The target is the daunorubicin resistance ATP-binding protein DrrA1-3-like C-terminal domain-containing protein from Lactobacillaceae.

Target sequence: MLKHGETVLNGEIKDIYKDFIREYLTINGIKNIDFFKKYNGVSDIQQMKNGNIKMKLVNEQVGKVIFRDIVKEYGYIPLFNQSYPSLEEIFKRKAID

Starting antibody Fv, with heavy (HC) and light (LC) chains each numbered sequentially: VH: EVQLQESGPSLVKPSQTLSLTCSVTGDSVTNLRLSWIRKFPGNKLEYMGYINRQGNKYYHPSLKSRISITRDTSKNQYYLQLNSVTTEDTATYYCASRFDDVWGAGTTVTVSS VL: DIVLTQSPATLSVTPGDSVSLSCRASQSIDEDLHWYQQKSHESPRLLIKYATFQLSGIPSRFSGSGSGTDFTLSINSVETEDFGMYFCQQSKGKDETFGGGTKLEIK

Predicted structure:
Amino acid sequence: MLKHGETVLNGEIKDIYKDFIREYLTINGIKNIDFFKKYNGVSDIQQMKNGNIKMKLVNEQVGKVIFRDIVKEYGYIPLFNQSYPSLEEIFKRKAID
Amino acid sequence: EVQLQESGPSLVKPSQTLSLTCSVTGDSVTNLRLSWIRKFPGNKLEYMGYINRQGNKYYHPSLKSRISITRDTSKNQYYLQLNSVTTEDTATYYCASRFDDVWGAGTTVTVSS
Amino acid sequence: DIVLTQSPATLSVTPGDSVSLSCRASQSIDEDLHWYQQKSHESPRLLIKYATFQLSGIPSRFSGSGSGTDFTLSINSVETEDFGMYFCQQSKGKDETFGGGTKLEIK
């Protein structure tokens, strides 16, 4: 019974995200937002009150390039999170389709 | 916008010490990683070394016995010191920020008696 | 001690030609290879990071490929403003060495 519930949930999560990429990047530990403006494929850069910087990526490769540069320059930073759109946003996009 | 500008002597005699300054505007030297690079006659580039945001340094092994890279946070400047120069140290010297792809205009130094 | 060998040393072309510039590493540097352009009387300009990533503002006719030891910068339909020196640089090692350069010149 629990195995069926977990299998159904895992399948539903995978199916929800199958047409999407992790297009958002959230960072903490770098204060200068101009750092991110030079990367091709970065848009919608927002500086949040908690000190986080959030941006949109055209693809996951942009995130990999940013990560490599951060590791070489900063080493450790407290937050590097590349995420899917929210479920609300996904459903809005699918409703248009 | 970060800007870098090299300054220093254009002529240095053999066996003397070459001292160059990289002046920074648009950001603090404590926020940047700064590299020194030189271009020889004949268009060859040599990576000389860097100073990172924490003030830690790396020097190319071929220069390690002669080179010093430092900074002054109050003047917002980086410095290159190269000891015991020879005519083979004649080059255009650049400071560059690696992340921002920002290069100074370069300063040409001739080592000649 | 990573050596980068660029070929050819000089490449003479007519505007509109498509060209490929080679950079070979003496040992594997994974994808840690970057391409620079330097025109006469200018400072070097970074074109491509990590073998394939084109920077913002770089014309789409520039592209990079390769990994490990063999890397290529391609220029599709060379324009008159593209003539100058091209350098590869590795960042796998701390020495961050440059290649010897390729001069792209008008035929």

Every structure and binding outcome here is computed rather than measured.

## Variant 1

Problem: HC Phe99 rests against target Phe35, Asp69, Ile70, Glu73 and Tyr74; LC Ser56 hydrogen-bonds to target Lys38, backbone to backbone. Do HC F99I and LC S56D cost us any binding?

Solution: No, predicted binding holds, and the baseline stays. Ile99 loses target Ile70 and Tyr74, but its backbone bonds to Lys38. Asp56 keeps the backbone bond, which may explain the tolerance.

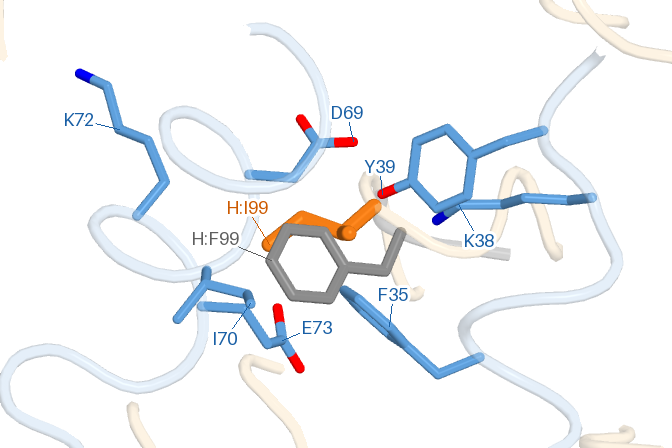
HC F99I (old side chain gray, new orange) near target Phe35, Asp69 and Glu73 (blue). Dashes in these pictures mark polar contacts in a single prediction; the text follows the consensus of the predictions, so the two can differ.

## Variant 2

Problem: HC Arg53 lies against target Tyr74; LC Thr52 grazes target Gln61. What are HC R53I and LC T52S likely to do to binding?

Solution: Likely nothing, by prediction, so the baseline stands. Ile53 still meets target Tyr74, and Ser52 gives up only a marginal contact.

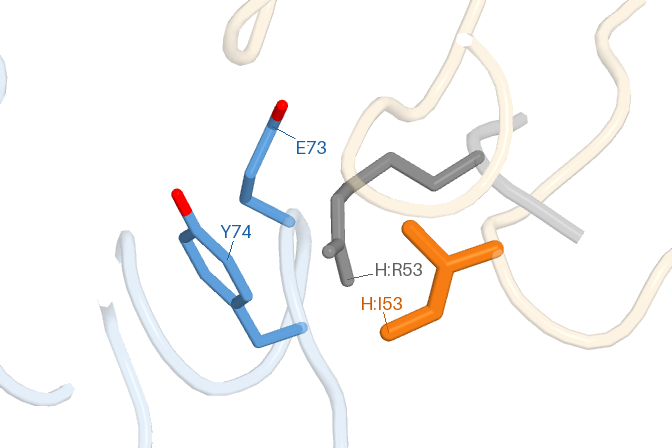
HC R53I near target Glu73 and Tyr74.

## Variant 3

Problem: HC Arg98 sits near the likewise positive target Lys72; HC Asp100 brushes target Phe35 and Lys38. Can you tell whether HC R98L and D100E affect binding?

Solution: They seem to: predicted binding improves, and both carry forward. Leu98 makes no lasting contact but probably relieves repulsion. Glu100's backbone bonds to target Lys38, while HC Arg53 gains a salt bridge to target Glu73.

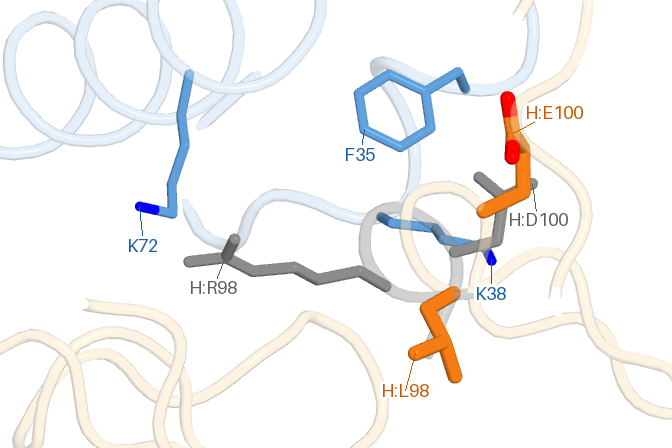
HC R98L and D100E near target Phe35, Lys38 and Lys72.

## Variant 4

Problem: HC Val29 has no stable contact; LC Gln54 skims target Asn40. Do HC V29D and LC Q54L cost us anything?

Solution: No, the model gains binding, and both join the baseline. Asp29 reaches target Lys31, plausibly suiting its positive charge, and Leu54's backbone bonds to target Asn40. Either could account for the gain.

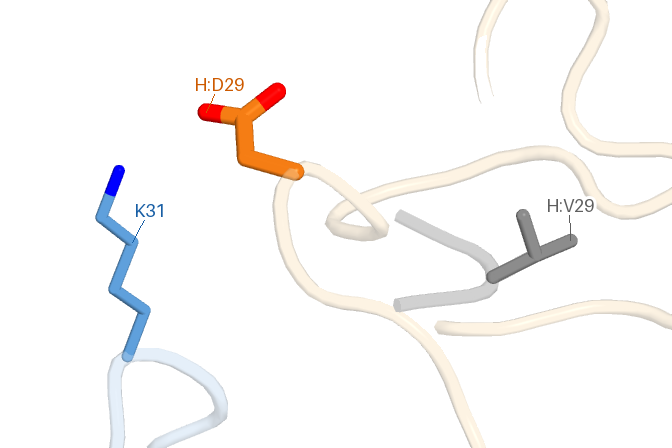
HC V29D near target Lys31, with the old binder overlaid on the new pose.

## Variant 5

Problem: HC Phe99 now touches target Lys72; LC Tyr50 covers target Val65, Arg68 and Asp69, hydrogen-bonding to the last. What are HC F99Y and LC Y50E likely to do?

Solution: Likely nothing to predicted binding; neither is kept. Tyr99 adds contacts with target Lys38 and Asp69. Glu50 forms a salt bridge with target Arg68 but approaches negative Asp69, so attraction and repulsion may cancel.

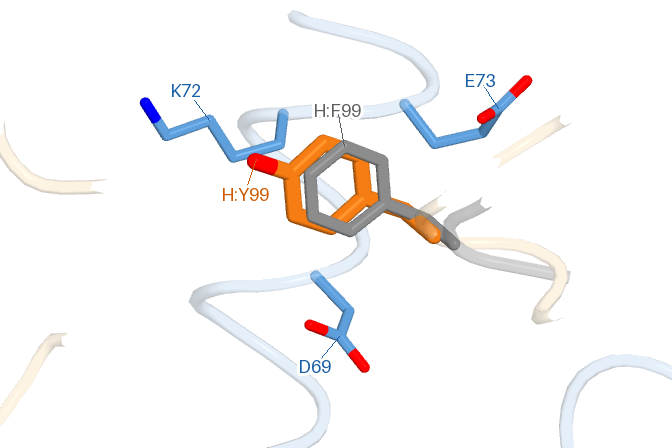
HC F99Y near target Asp69, Lys72 and Glu73.

## Variant 6

Problem: HC Leu32 grazes target Glu73, HC Phe99 touches target Lys72, and LC Ser91's backbone bonds to that lysine. Do HC L32Y, HC F99K and LC S91E affect binding?

Solution: They seem to: predicted binding weakens, and all are dropped. Tyr32 has no steady contact, Lys99 meets target Asp69, Lys72 and Glu73, and Glu91 pairs with target Lys72. HC Arg53 loses its salt bridge and its bond to target Tyr74, perhaps outweighing those gains.

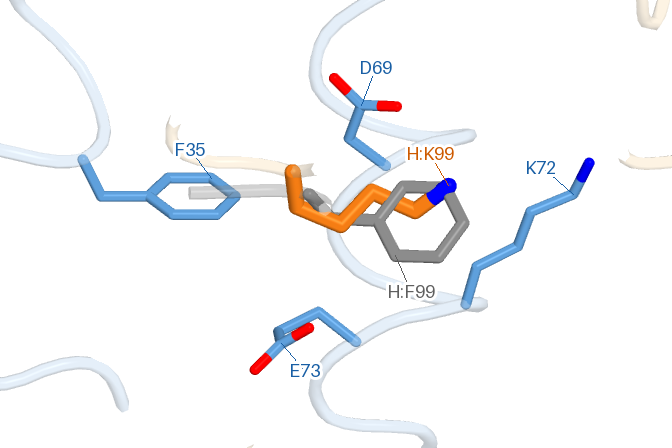
HC F99K near target Asp69, Lys72 and Glu73.

## Variant 7

Problem: HC Arg53 bonds to target Glu73 and Tyr74, LC Phe53 lies over target Tyr39, Asn40, Val62 and Val65, and LC Ser56 holds target Lys38's backbone. Do HC R53L, LC F53Y and LC S56G cost us binding?

Solution: Yes, predicted binding falls sharply; the baseline stays. HC Leu53 retains only target Tyr74, LC Tyr53 trades target Val62 for a bond to Asn40, and Gly56 loses the backbone bond. Removing HC Arg53 may matter more than in variant 2, which preceded its salt bridge.

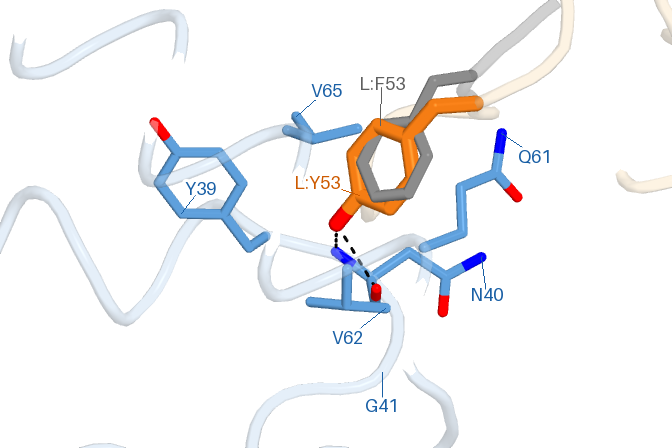
LC F53Y near target Tyr39, Asn40, Val62 and Val65.

## Variant 8

Problem: HC Asp29 touches target Lys31; LC Ser56 contacts target Lys38 and Asn40. What are HC D29E and LC S56V likely to do?

Solution: Likely nothing, the prediction says, so neither is adopted. Glu29 keeps the charge and bonds to target Lys31, Asn32 and Tyr74; Val56 preserves the backbone bond. Why the extra contacts bring no gain is unclear.

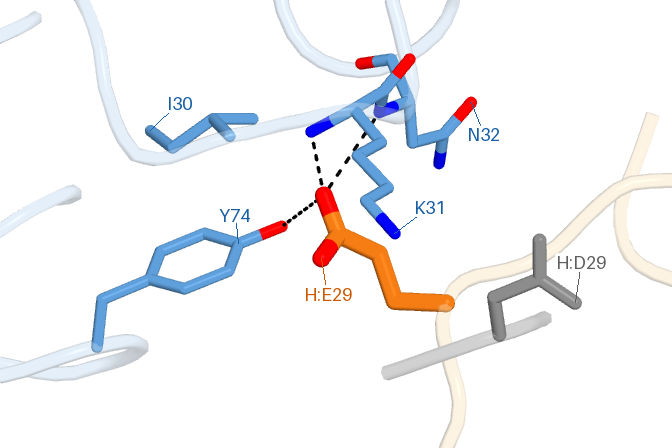
HC D29E near target Ile30, Lys31, Asn32 and Tyr74.

## Variant 9

Problem: HC Ser97 brushes target Glu73; LC Tyr50 hydrogen-bonds to target Asp69. Can you tell whether HC S97Y and LC Y50F affect binding?

Solution: They seem to: modelled binding weakens, and the baseline remains. Tyr97 finds no partner, and HC Arg53 loses its salt bridge. Phe50, lacking the hydroxyl, loses target Asp69 without the possible compensation Glu50 had from target Arg68.

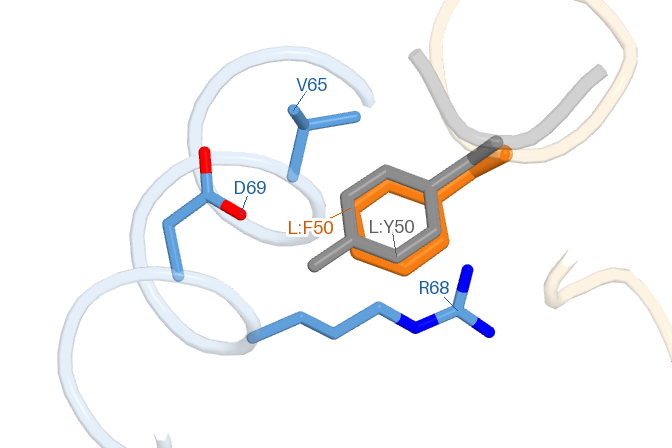
LC Y50F near target Val65, Arg68 and Asp69.

## Variant 10

Problem: LC Tyr50 spans target Val65, Arg68 and Asp69; LC Leu54's backbone bonds to target Asn40. Do LC Y50R and L54V cost us anything?

Solution: Yes, much predicted binding is lost, and both are discarded. The binder shifts and Val54 loses its bond. Arg50 sits beside target Arg68, where the two positive charges probably repel.

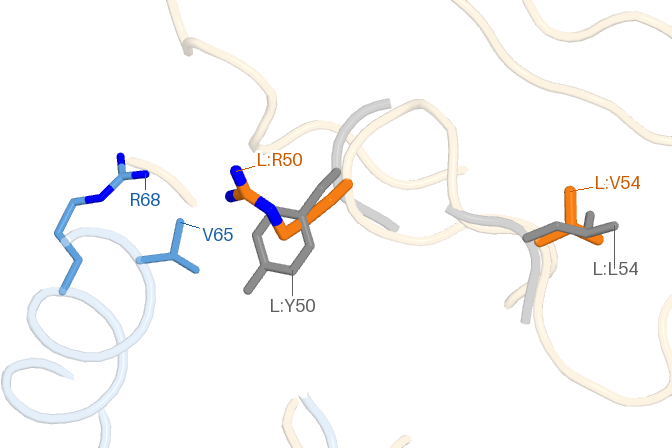
LC Y50R and L54V near target Val65 and Arg68, with the old binder overlaid on the new pose.

## Variant 11

Problem: HC Ser28, HC Thr30 and LC Asp32 have no lasting target contacts. What are HC S28P, HC T30P and LC D32E likely to do?

Solution: Likely enhance predicted binding; all three enter the baseline. Pro28 settles against target Lys31 and Asn32, Pro30 makes no steady contact, and Glu32 skims target Lys72. HC Asp101 gains a salt bridge to target Lys38. The prolines may stiffen their loop in a favorable shape.

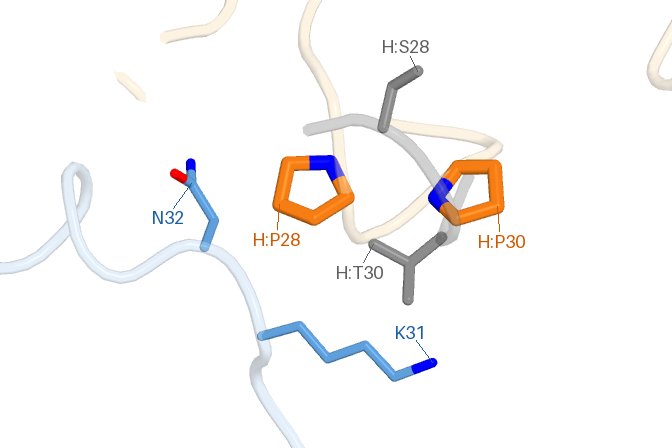
HC S28P and T30P near target Lys31 and Asn32.

## Variant 12

Problem: HC Asp29 now bonds to target Lys31, Asn32 and Tyr74, HC Glu100 bonds to the latter two, and LC Glu32 grazes target Lys72. Do HC D29I, HC E100K and LC E32Y affect binding?

Solution: They seem to: computed binding weakens greatly, so none is kept. Ile29 loses its contacts, Lys100 and Tyr32 only brush the target, and HC Pro28 disengages. Stripping both HC acids of their hydrogen bonds is a plausible cause.

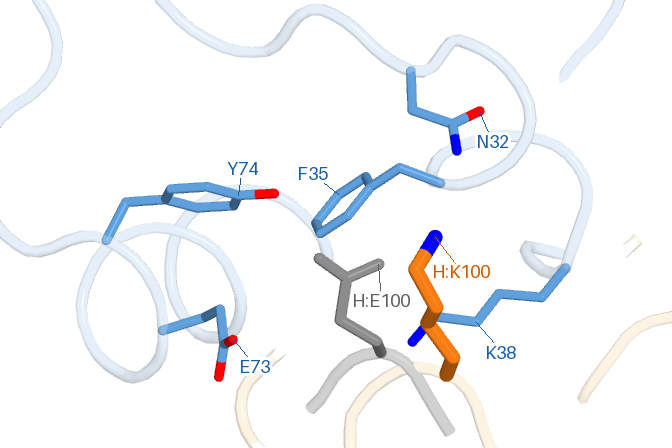
HC E100K near target Asn32, Phe35, Lys38 and Tyr74.

## Variant 13

Problem: HC Asp29 contacts target Ile30, Lys31, Asn32 and Tyr74; HC Leu32 skims target Glu73. Do HC D29Y and L32H cost us binding?

Solution: Yes, predicted binding drops; the baseline stands. His32 bonds to target Glu73, but Tyr29 keeps only its hydrogen bond to target Lys31, and HC Pro28 loses contact. The bulky ring probably fits this loop less well than an acid.

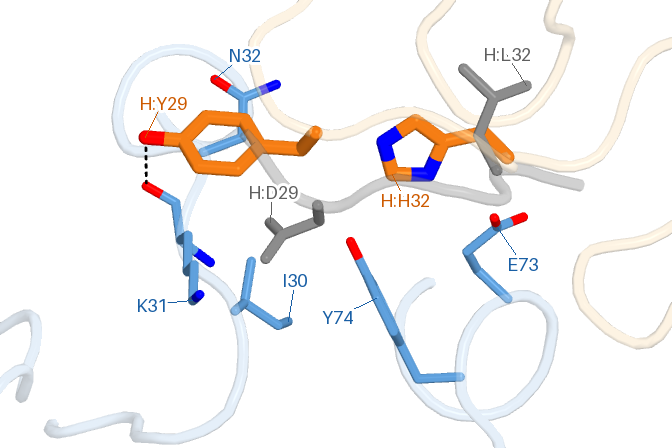
HC D29Y and L32H near target Lys31, Asn32, Glu73 and Tyr74.

## Variant 14

Problem: HC Glu100 bonds to target Asn32 and Tyr74 but lies near negative Glu73; LC Ser91's backbone bonds to target Lys72. What are HC E100G and LC S91D likely to do?

Solution: Likely nothing to modelled binding; the baseline is unchanged. Gly100 sheds both the bonds and the repulsion, while Asp91 swaps the backbone bond for a salt bridge to target Lys72. These trades may balance.

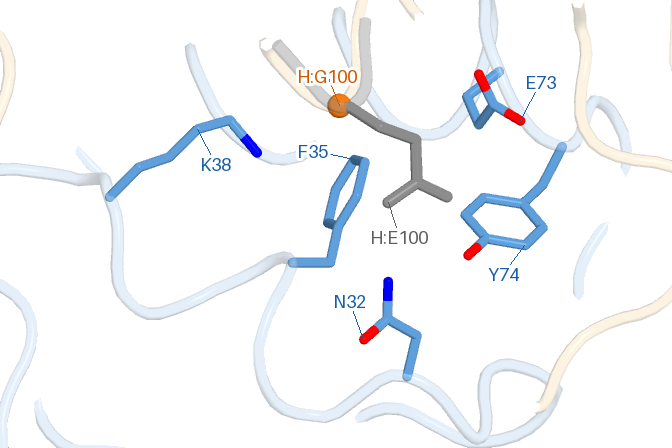
HC E100G near target Asn32, Phe35, Glu73 and Tyr74.

## Variant 15

Problem: HC Leu32 grazes target Glu73; LC Leu55's backbone bonds to target Asn40. Can you tell whether HC L32Y and LC L55R affect binding?

Solution: They seem to: predicted binding weakens sharply, and both are dropped. Tyr32 adds no contact, and HC Asp29 loses target Ile30 and Lys31. Arg55 leaves target Asn40 for Lys38, an unpromising partner of like charge. Tyr32 also featured in variant 6, so either substitution could be responsible.

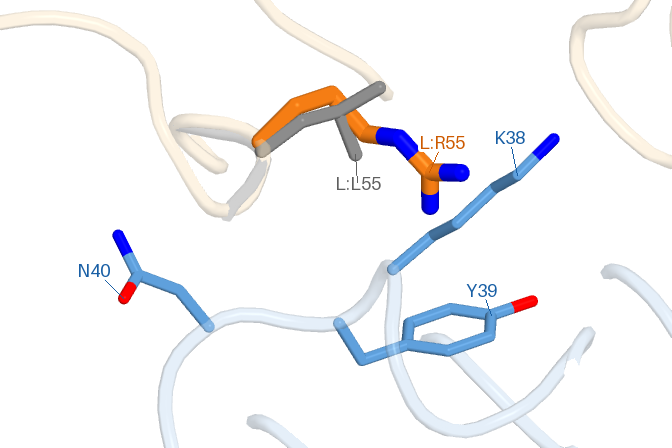
LC L55R near target Lys38, Tyr39 and Asn40.

## What the predictions favor

Variant 11 is the best overall, with far better predicted binding than the start and a confidently modelled interface. It carries HC S28P, V29D, T30P, R98L and D100E, plus LC D32E and Q54L.

Final sequence: VH: EVQLQESGPSLVKPSQTLSLTCSVTGDPDPNLRLSWIRKFPGNKLEYMGYINRQGNKYYHPSLKSRISITRDTSKNQYYLQLNSVTTEDTATYYCASLFEDVWGAGTTVTVSS VL: DIVLTQSPATLSVTPGDSVSLSCRASQSIDEELHWYQQKSHESPRLLIKYATFLLSGIPSRFSGSGSGTDFTLSINSVETEDFGMYFCQQSKGKDETFGGGTKLEIK

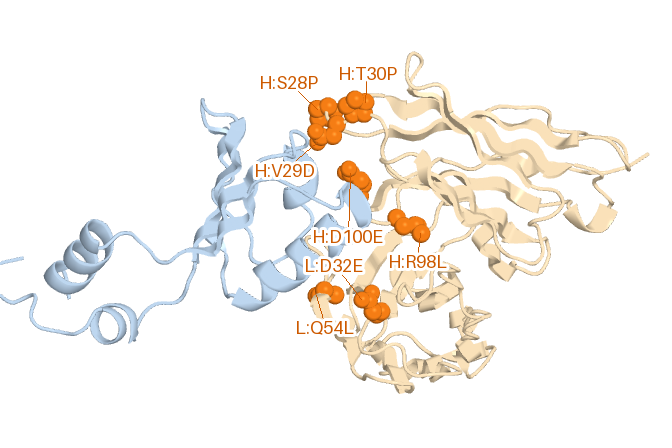
The final complex, with the target pale blue, the binder pale orange and substituted side chains as orange spheres.

Substitutions always came in groups, so individual preferences are inferences. The predictions favor an acid at HC 29, flanked by prolines, facing target Lys31, Asn32 and Tyr74. They favor arginine at HC 53 for target Glu73 and an uncharged HC 98 near target Lys72. HC 99 and 100 appear more forgiving, though both variants placing lysine there fared worse.

On the light chain, they favor tyrosine at 50 for target Arg68 and Asp69, and phenylalanine at 53 over target Tyr39, Val62 and Val65. LC Glu31 and Lys49 supply salt bridges to target Arg68 and Asp69, respectively, while LC 54 to 56 hold target Lys38 and Asn40 through backbone bonds.

The changes to avoid are positive charges facing target Lys38, Arg68 or Lys72, tyrosine at HC 32, glycine at LC 56, and hydrophobic replacements for HC Asp29 or for HC Arg53 once its salt bridge has formed.